Designing a minibinder against an SMI1/KNR4 family protein

The target was an SMI1/KNR4 family protein from Actinoplanes.

Target sequence: MVLTDWHRLLTTAAGFQLRPGATEEDLALHEEQLAAVLPLQLRRLYLISDGVYDERGRWFVIWPLAELPGRNETEWAKDGPRRRELVAFGDDGTGGSFCVPRDGGPEVFLWDTLTTAPLWLANDLGDFWTSRTG

Starting binder sequence: MKKYKFSEKDKERIEFIRRVIEKDPKLKELFNKYKEKFDLKSDEESVDFLYDLMKYRLENFFKNPKYKGNEETLIKKLEKALENLLKR

All structures and outcomes below were predicted by computation, and none was tested experimentally.

1. The starting binder, the first baseline, was changed from Met54 to Glu, Tyr56 to Trp and Asn84 to Ser. Met54 and Asn84 had touched target Thr94, while Tyr56 lay against target Phe98, Leu121 and Arg132. Predicted affinity fell sharply, and the changes were dropped. No reliable binding pose emerged, so contacts could not explain the loss.

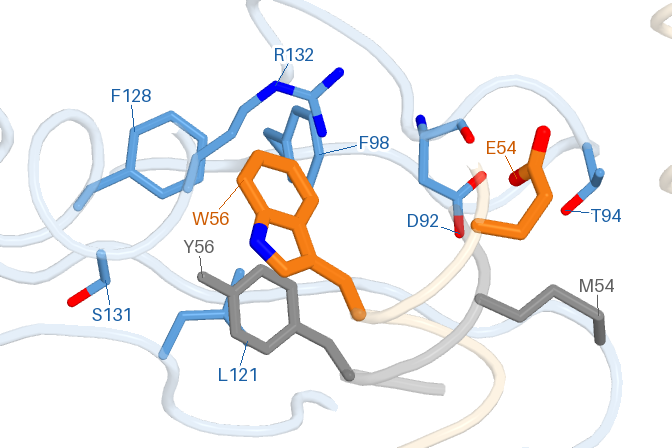
Tyr56 to Trp and Met54 to Glu near target Phe98 and Thr94, with old side chains gray, new ones orange and target residues blue. Throughout, dashed lines are the polar contacts of just the one model drawn; a bond that most other predictions lack is treated as absent in the text.

2. Leu53 to His and Leu85 to Asp replaced binder leucines in helices 3 and 4 that rested on target Thr94 and, respectively, Trp59 and Gly93. The design was expected to be a much weaker binder. It could not be placed with confidence, perhaps because polar groups are costly to bury where leucines had sat.

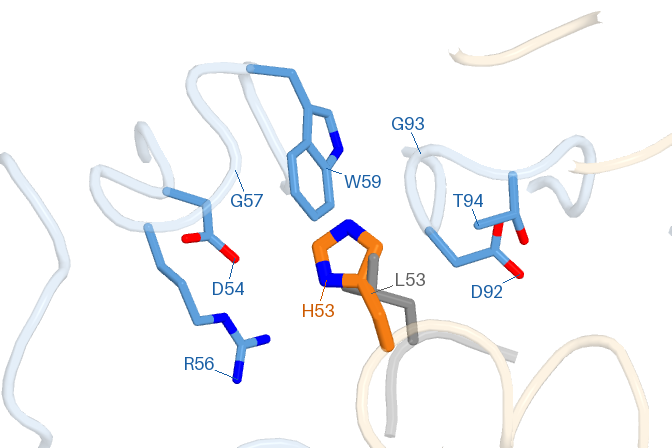
Leu53 to His, overlaid on the baseline pose near target Trp59 and Thr94.

3. The next design changed Lys55 to Asn and Arg88 to Asn. Lys55 had grazed target Ser131 and Arg132; the terminal Arg88 touched target Trp59 and formed a salt bridge with Asp91. Predicted affinity held about level. The bridge disappeared and the binder shifted, bringing its Arg57 against target Trp59, which may have compensated. The baseline stood.

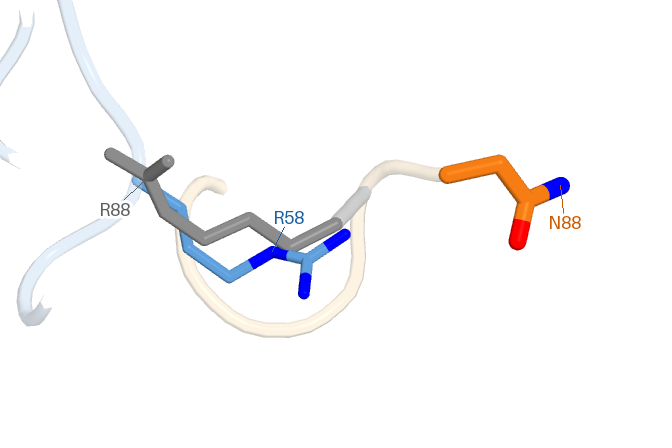
Arg88 to Asn near target Arg58, with the old binder overlaid on the new pose.

4. Tyr56 to Phe in helix 3 accompanied Lys80 to Glu in helix 4. Tyr56 had hydrogen bonded to target Ser131 and the Arg132 backbone, while Lys80 only brushed target Thr94 and Leu114. Predicted affinity rose, and both changes entered the baseline. Phe56 nestled among target Phe98, Leu121 and Phe128, a nonpolar patch that may not need a hydroxyl. Glu80 hydrogen bonded to target Thr113 despite the like charge of nearby Asp112, which gained a salt bridge with binder Lys77. Either change could have been responsible.

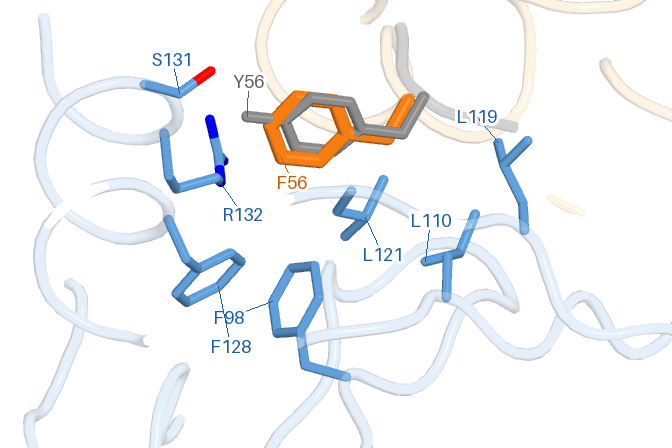
Tyr56 to Phe among target Phe98, Leu121 and Phe128.

5. Phe49 to Tyr altered a helix 3 ring lying against target Arg56, and Gly69 to Lys a loop residue with no lasting target contact. Expected affinity scarcely moved, and neither was kept. Tyr49 added hydrogen bonds to target Asp54 and the Gly57 backbone, possibly offset by losses such as the salt bridge between binder Asp39 and target Arg58.

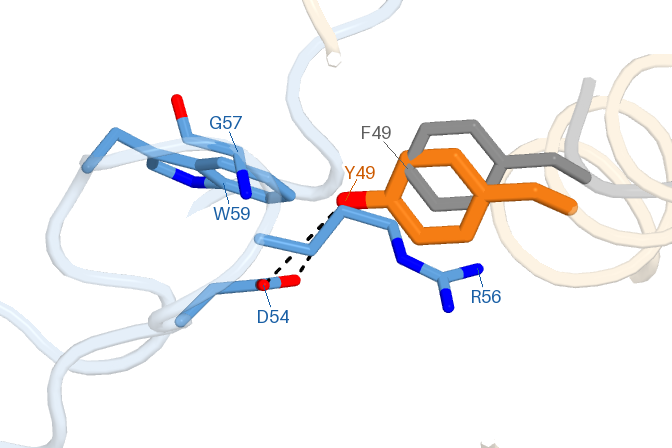
Phe49 to Tyr beside target Asp54, Arg56 and Gly57.

6. Lys2 to Met removed a positive charge near target Arg56, and Ala81 to Gly removed a methyl group touching target Thr94. Predicted affinity was essentially unchanged, so the baseline stayed. Both new residues made only glancing contact, suggesting that neither original side chain was decisive.

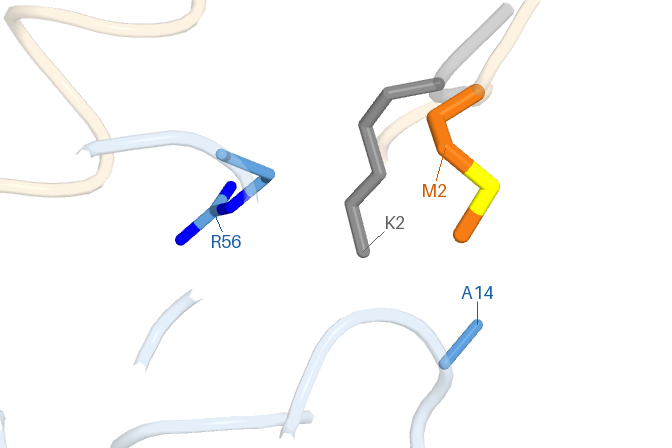
Lys2 to Met near target Ala14 and Arg56.

7. This design combined Lys2 to Arg, Asn60 to His and Glu80 to Tyr. The old residues lay near target Arg56, Leu119 and Thr113, respectively. No clear change in affinity was predicted, and none was adopted. His60 settled against target Leu119 and Tyr80 against target Thr113 and Leu114, but binder Lys77 lost its bridge to target Asp112, perhaps cancelling the gains.

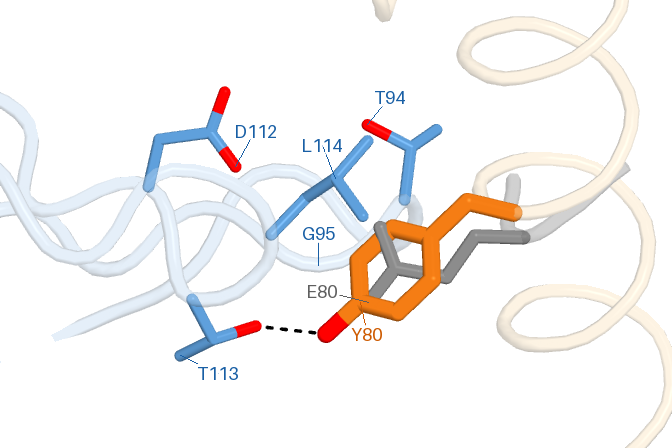
Glu80 to Tyr beside target Asp112, Thr113 and Leu114.

8. Asp39 to Tyr, Leu53 to His and Lys77 to His came together. Asp39 and Lys77 had paired with target Arg58 and Asp112, respectively, and Leu53 spanned target Trp59 and Thr94. Predicted affinity decreased steeply. The salt bridges vanished, and His53 kept target Trp59 but lost Thr94. Lost charge pairing and poorer packing probably both contributed.

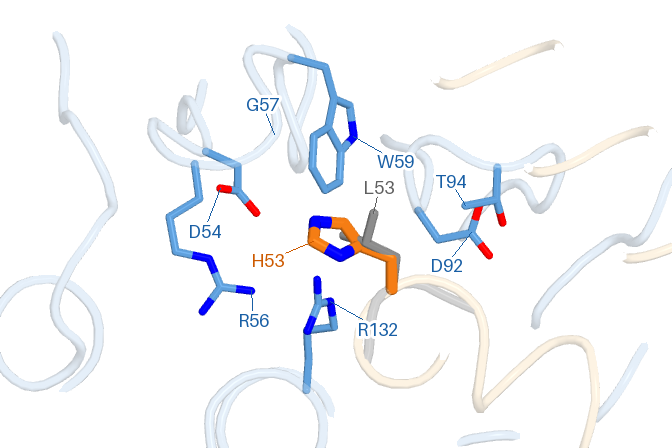
Leu53 to His near target Trp59 and Thr94.

9. Helix 3 received Phe49 to Thr, Leu53 to Lys and Arg57 to Gln. Phe49 had touched target Arg56, Leu53 target Trp59 and Thr94, and Arg57 had formed a salt bridge with target Asp112. The set was expected to reduce affinity. Lys53 preserved the leucine's contacts, but Thr49 lost touch with the target and the neutral Gln57 gave up the bridge, both plausible costs.

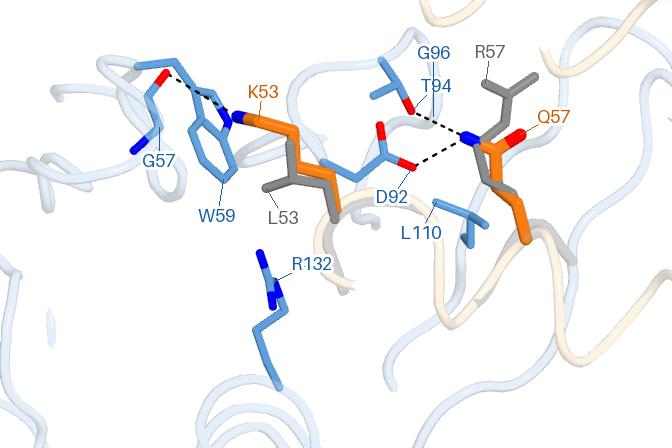
Arg57 to Gln and Leu53 to Lys near target Trp59, Asp92 and Thr94.

10. Leu53 to His and Met54 to Asn replaced neighbors resting on target Thr94, while Lys76 to Met replaced a residue skimming target Leu114. A large fall in predicted affinity followed. The binder took a different pose, with His53 against target Arg56 and Asn54 out of steady contact, suggesting that nonpolar packing around target Thr94 had helped position helix 3.

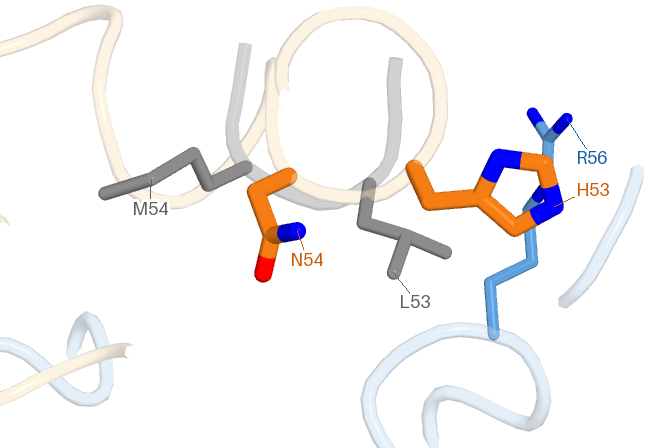
Leu53 to His and Met54 to Asn with target Arg56, the old binder overlaid on the new pose.

11. The changes were Asp52 to Asn, Phe56 to Pro and Arg88 to Tyr. Asp52 had paired with target Arg56 and Arg132, Phe56 occupied the nonpolar patch, and Arg88 paired with target Asp91. Predicted affinity fell a long way. Asn52 lost contact and Pro56 reached only target Leu121, although Tyr88 hydrogen bonded to target Asp91. Proline, lacking a backbone amide hydrogen, may also have disturbed helix 3.

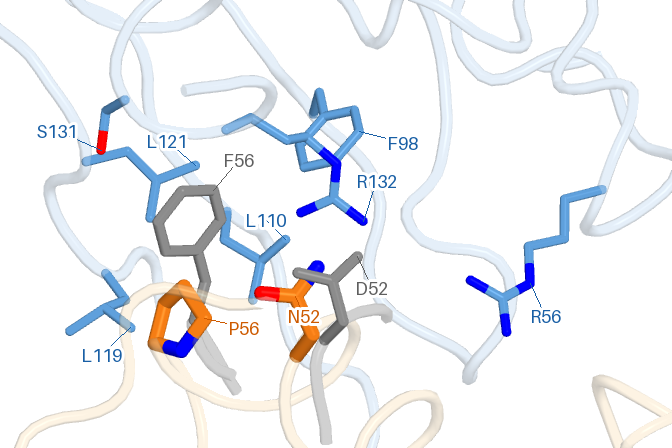
Phe56 to Pro and Asp52 to Asn near target Arg56, Leu121 and Arg132.

12. Asp39 to Glu lengthened the loop residue paired with target Arg58, and Glu80 to Tyr removed an acid near target Asp112. Affinity was predicted to stay about the same, and the baseline was retained. Tyr80 lay against target Thr113 and Leu114, but Glu39 lost the salt bridge, so opposing effects may have balanced.

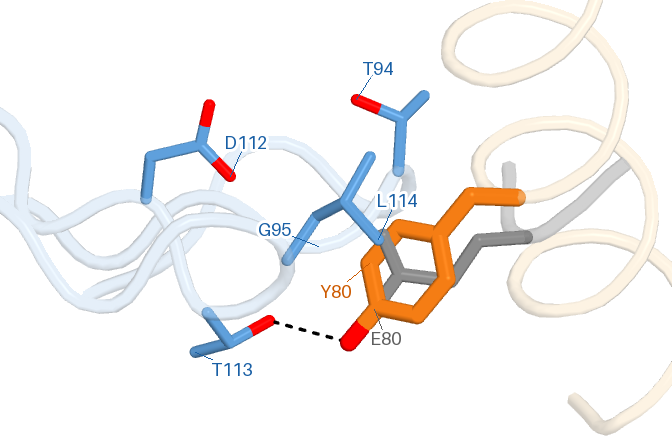
Glu80 to Tyr near target Thr113 and Leu114.

13. Phe16 to Tyr in helix 1 joined Asn60 to His and Glu80 to Tyr. Phe16 had no steady target contact, Asn60 grazed target Leu119, and Glu80 hydrogen bonded to target Thr113. This design was expected to be a stronger binder and became the baseline. His60 packed against target Leu119, Tyr80 kept the hydrogen bond without a negative charge, and binder Arg57 gained a salt bridge to target Asp92. Design 7 shared His60 and Tyr80 without benefit, so Tyr16, or having Lys2 instead of Arg, apparently mattered, although no direct contact by Tyr16 explained it.

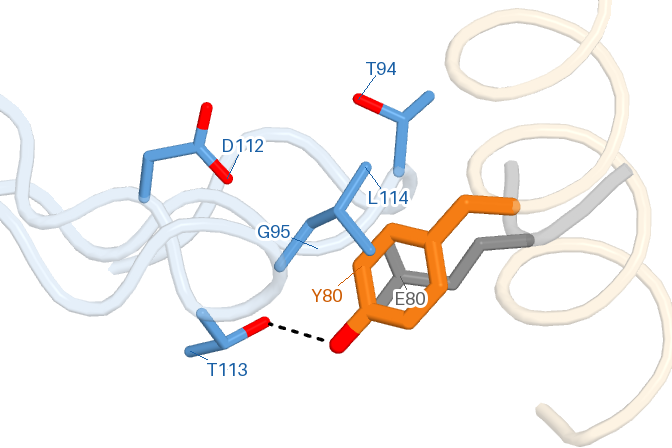
Glu80 to Tyr alongside target Asp112, Thr113 and Leu114.

14. Lys37 to Glu, Asp52 to Glu and Lys55 to His followed. Lys37 had brushed target Arg58, Asp52 bridged target Arg56 and Arg132, and Lys55 hydrogen bonded to the target backbone at Ser131 and Arg132. Predicted affinity decreased greatly. Glu52 paired only with target Arg56 and His55 lost contact, which likely loosened the hold around target Arg132.

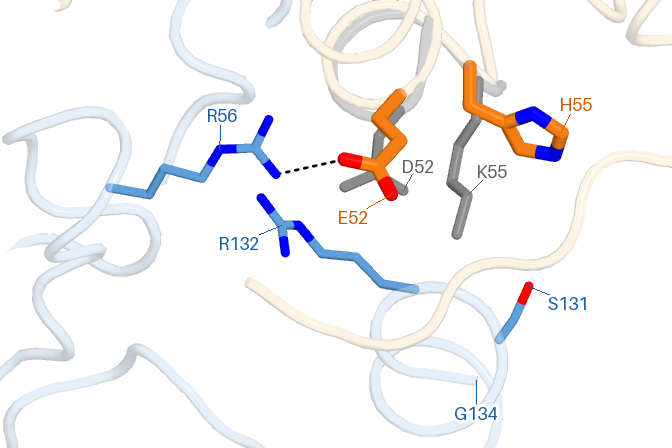
Asp52 to Glu and Lys55 to His near target Arg56, Ser131 and Arg132.

15. Phe49 to Asp replaced the ring on target Arg56, and Lys55 to Tyr the chain reaching target Ser131 and Arg132. Together they were expected to reduce affinity severely. Despite its opposite charge, Asp49 hardly reached target Arg56, and Tyr55 made no lasting contact. Reach and shape seemed to count for more than charge alone.

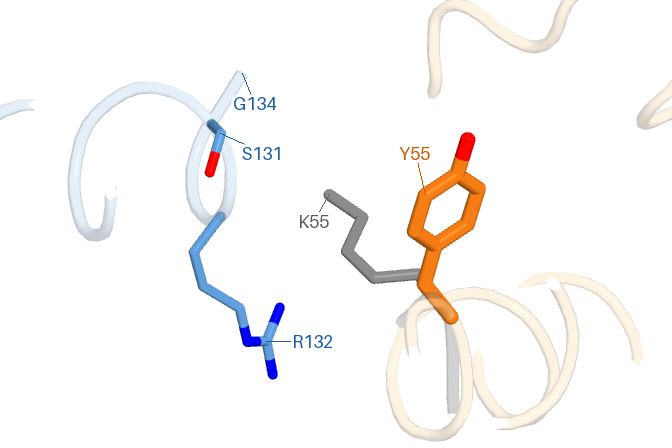
Lys55 to Tyr near target Ser131, Arg132 and Gly134.

16. Lys55 to Gln and Arg57 to His exchanged basic residues that contacted, respectively, target Ser131 and Arg132, and target Asp92, Thr94 and Leu110. Predicted affinity remained similar, and the baseline was kept. Gln55 still hydrogen bonded to the backbone of target Arg132, while His57 hydrogen bonded to target Asp92 and touched Leu110. Polar contacts apparently could stand in for the charges.

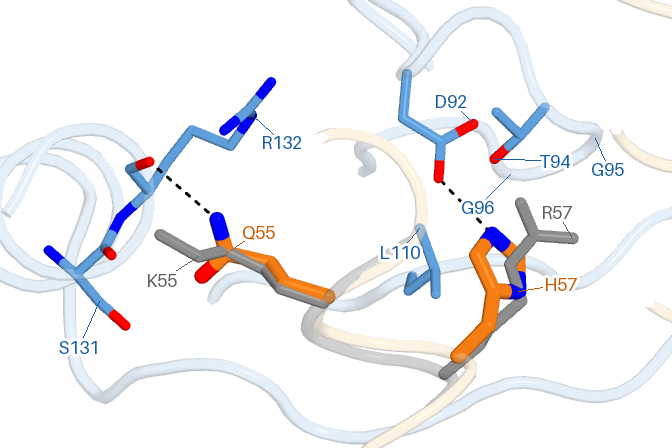
Arg57 to His and Lys55 to Gln near target Asp92, Leu110 and Arg132.

17. Phe49 to Trp enlarged the ring on target Arg56, and Phe56 to Leu removed the ring on target Phe98 and Leu121. The expected result was a weaker binder. Trp49 spread onto target Gly57 and Trp59, but Leu56 no longer reached target Phe98, and binder Asp39 lost its salt bridge. Those losses may have outweighed the added packing.

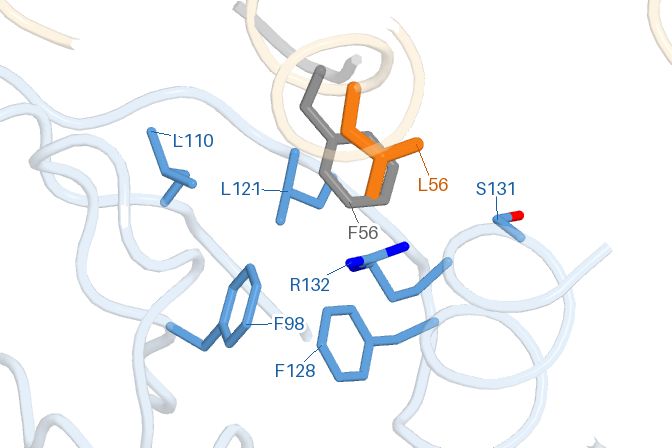
Phe56 to Leu near target Phe98, Leu121 and Phe128.

18. Leu53 to Phe, Tyr80 to Arg and Ala81 to Gly were combined. Leu53 and Ala81 had touched target Thr94, and Tyr80 target Thr113 and Leu114. Predicted affinity fell heavily. The binder shifted, placing Phe53 on target Arg56 and Gly57, and Arg80 lacked the hydrogen bond to target Thr113. Since design 6 tolerated Gly81, the other changes were likelier causes.

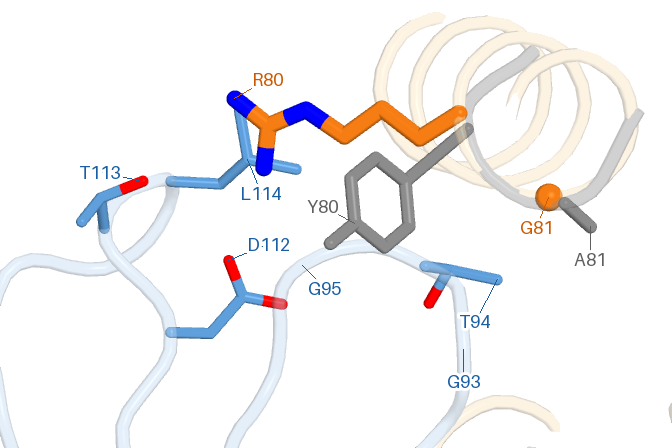
Tyr80 to Arg and Ala81 to Gly near target Thr94 and Leu114, with the old binder overlaid on the new pose.

19. Phe38 to Leu, Phe49 to Met and Ala81 to Lys altered residues touching target Gly57, Arg56 and Thr94, respectively. A far weaker binder was predicted. No dependable pose was found, so lost aromatic packing and crowding by lysine remained only possible explanations.

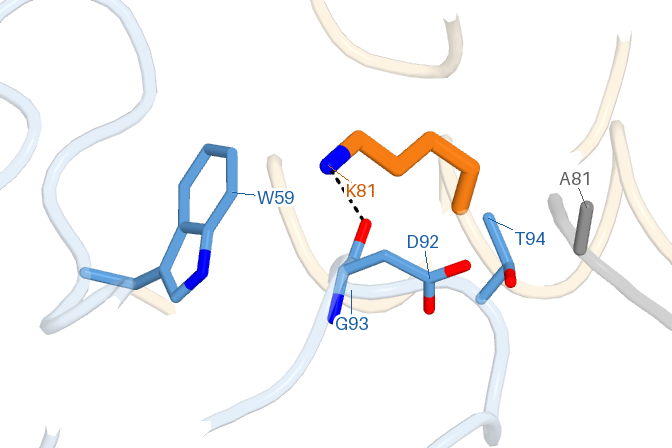
Ala81 to Lys near target Gly93 and Thr94.

Design 13 was the best overall, with predicted affinity far above the start. It carried Phe16 to Tyr, Tyr56 to Phe, Asn60 to His and, by way of Glu, Lys80 to Tyr.

Final binder sequence: MKKYKFSEKDKERIEYIRRVIEKDPKLKELFNKYKEKFDLKSDEESVDFLYDLMKFRLEHFFKNPKYKGNEETLIKKLEYALENLLKR

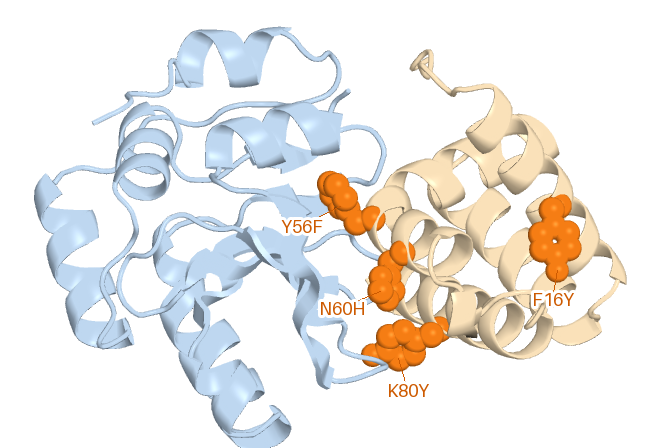
The final complex, with the target pale blue, the binder pale orange and side chains differing from the start as orange spheres.

The predictions favored an interface centered on binder helix 3, with Leu53 against target Trp59 and Thr94, Phe56 against target Phe98 and Leu121, and Phe or Tyr at 49 against target Arg56. Short acids suited the target's arginines, with binder Asp52 pairing with target Arg56 and Arg132, and binder Asp39 with target Arg58. Binder positions 55 and 57 suited hydrogen bond donors, either Lys with Arg or Gln with His. Around this core, binder Met54, Ala81, Asn84 and Leu85 gathered on target Thr94. His60 and Tyr80 reached target Leu119 and Leu114, respectively, though they raised predicted affinity only in the design that also had Tyr16.

The predictions disfavored designs with His, Lys or Phe at binder position 53, Trp, Pro or Leu at 56, nonaromatic residues at 49, or replacements for Asp52. The same held for His or Tyr at 55, polar residues at 54 or 85, and Lys at 81. Because every design combined changes, these preferences were inferred from patterns and not established one residue at a time.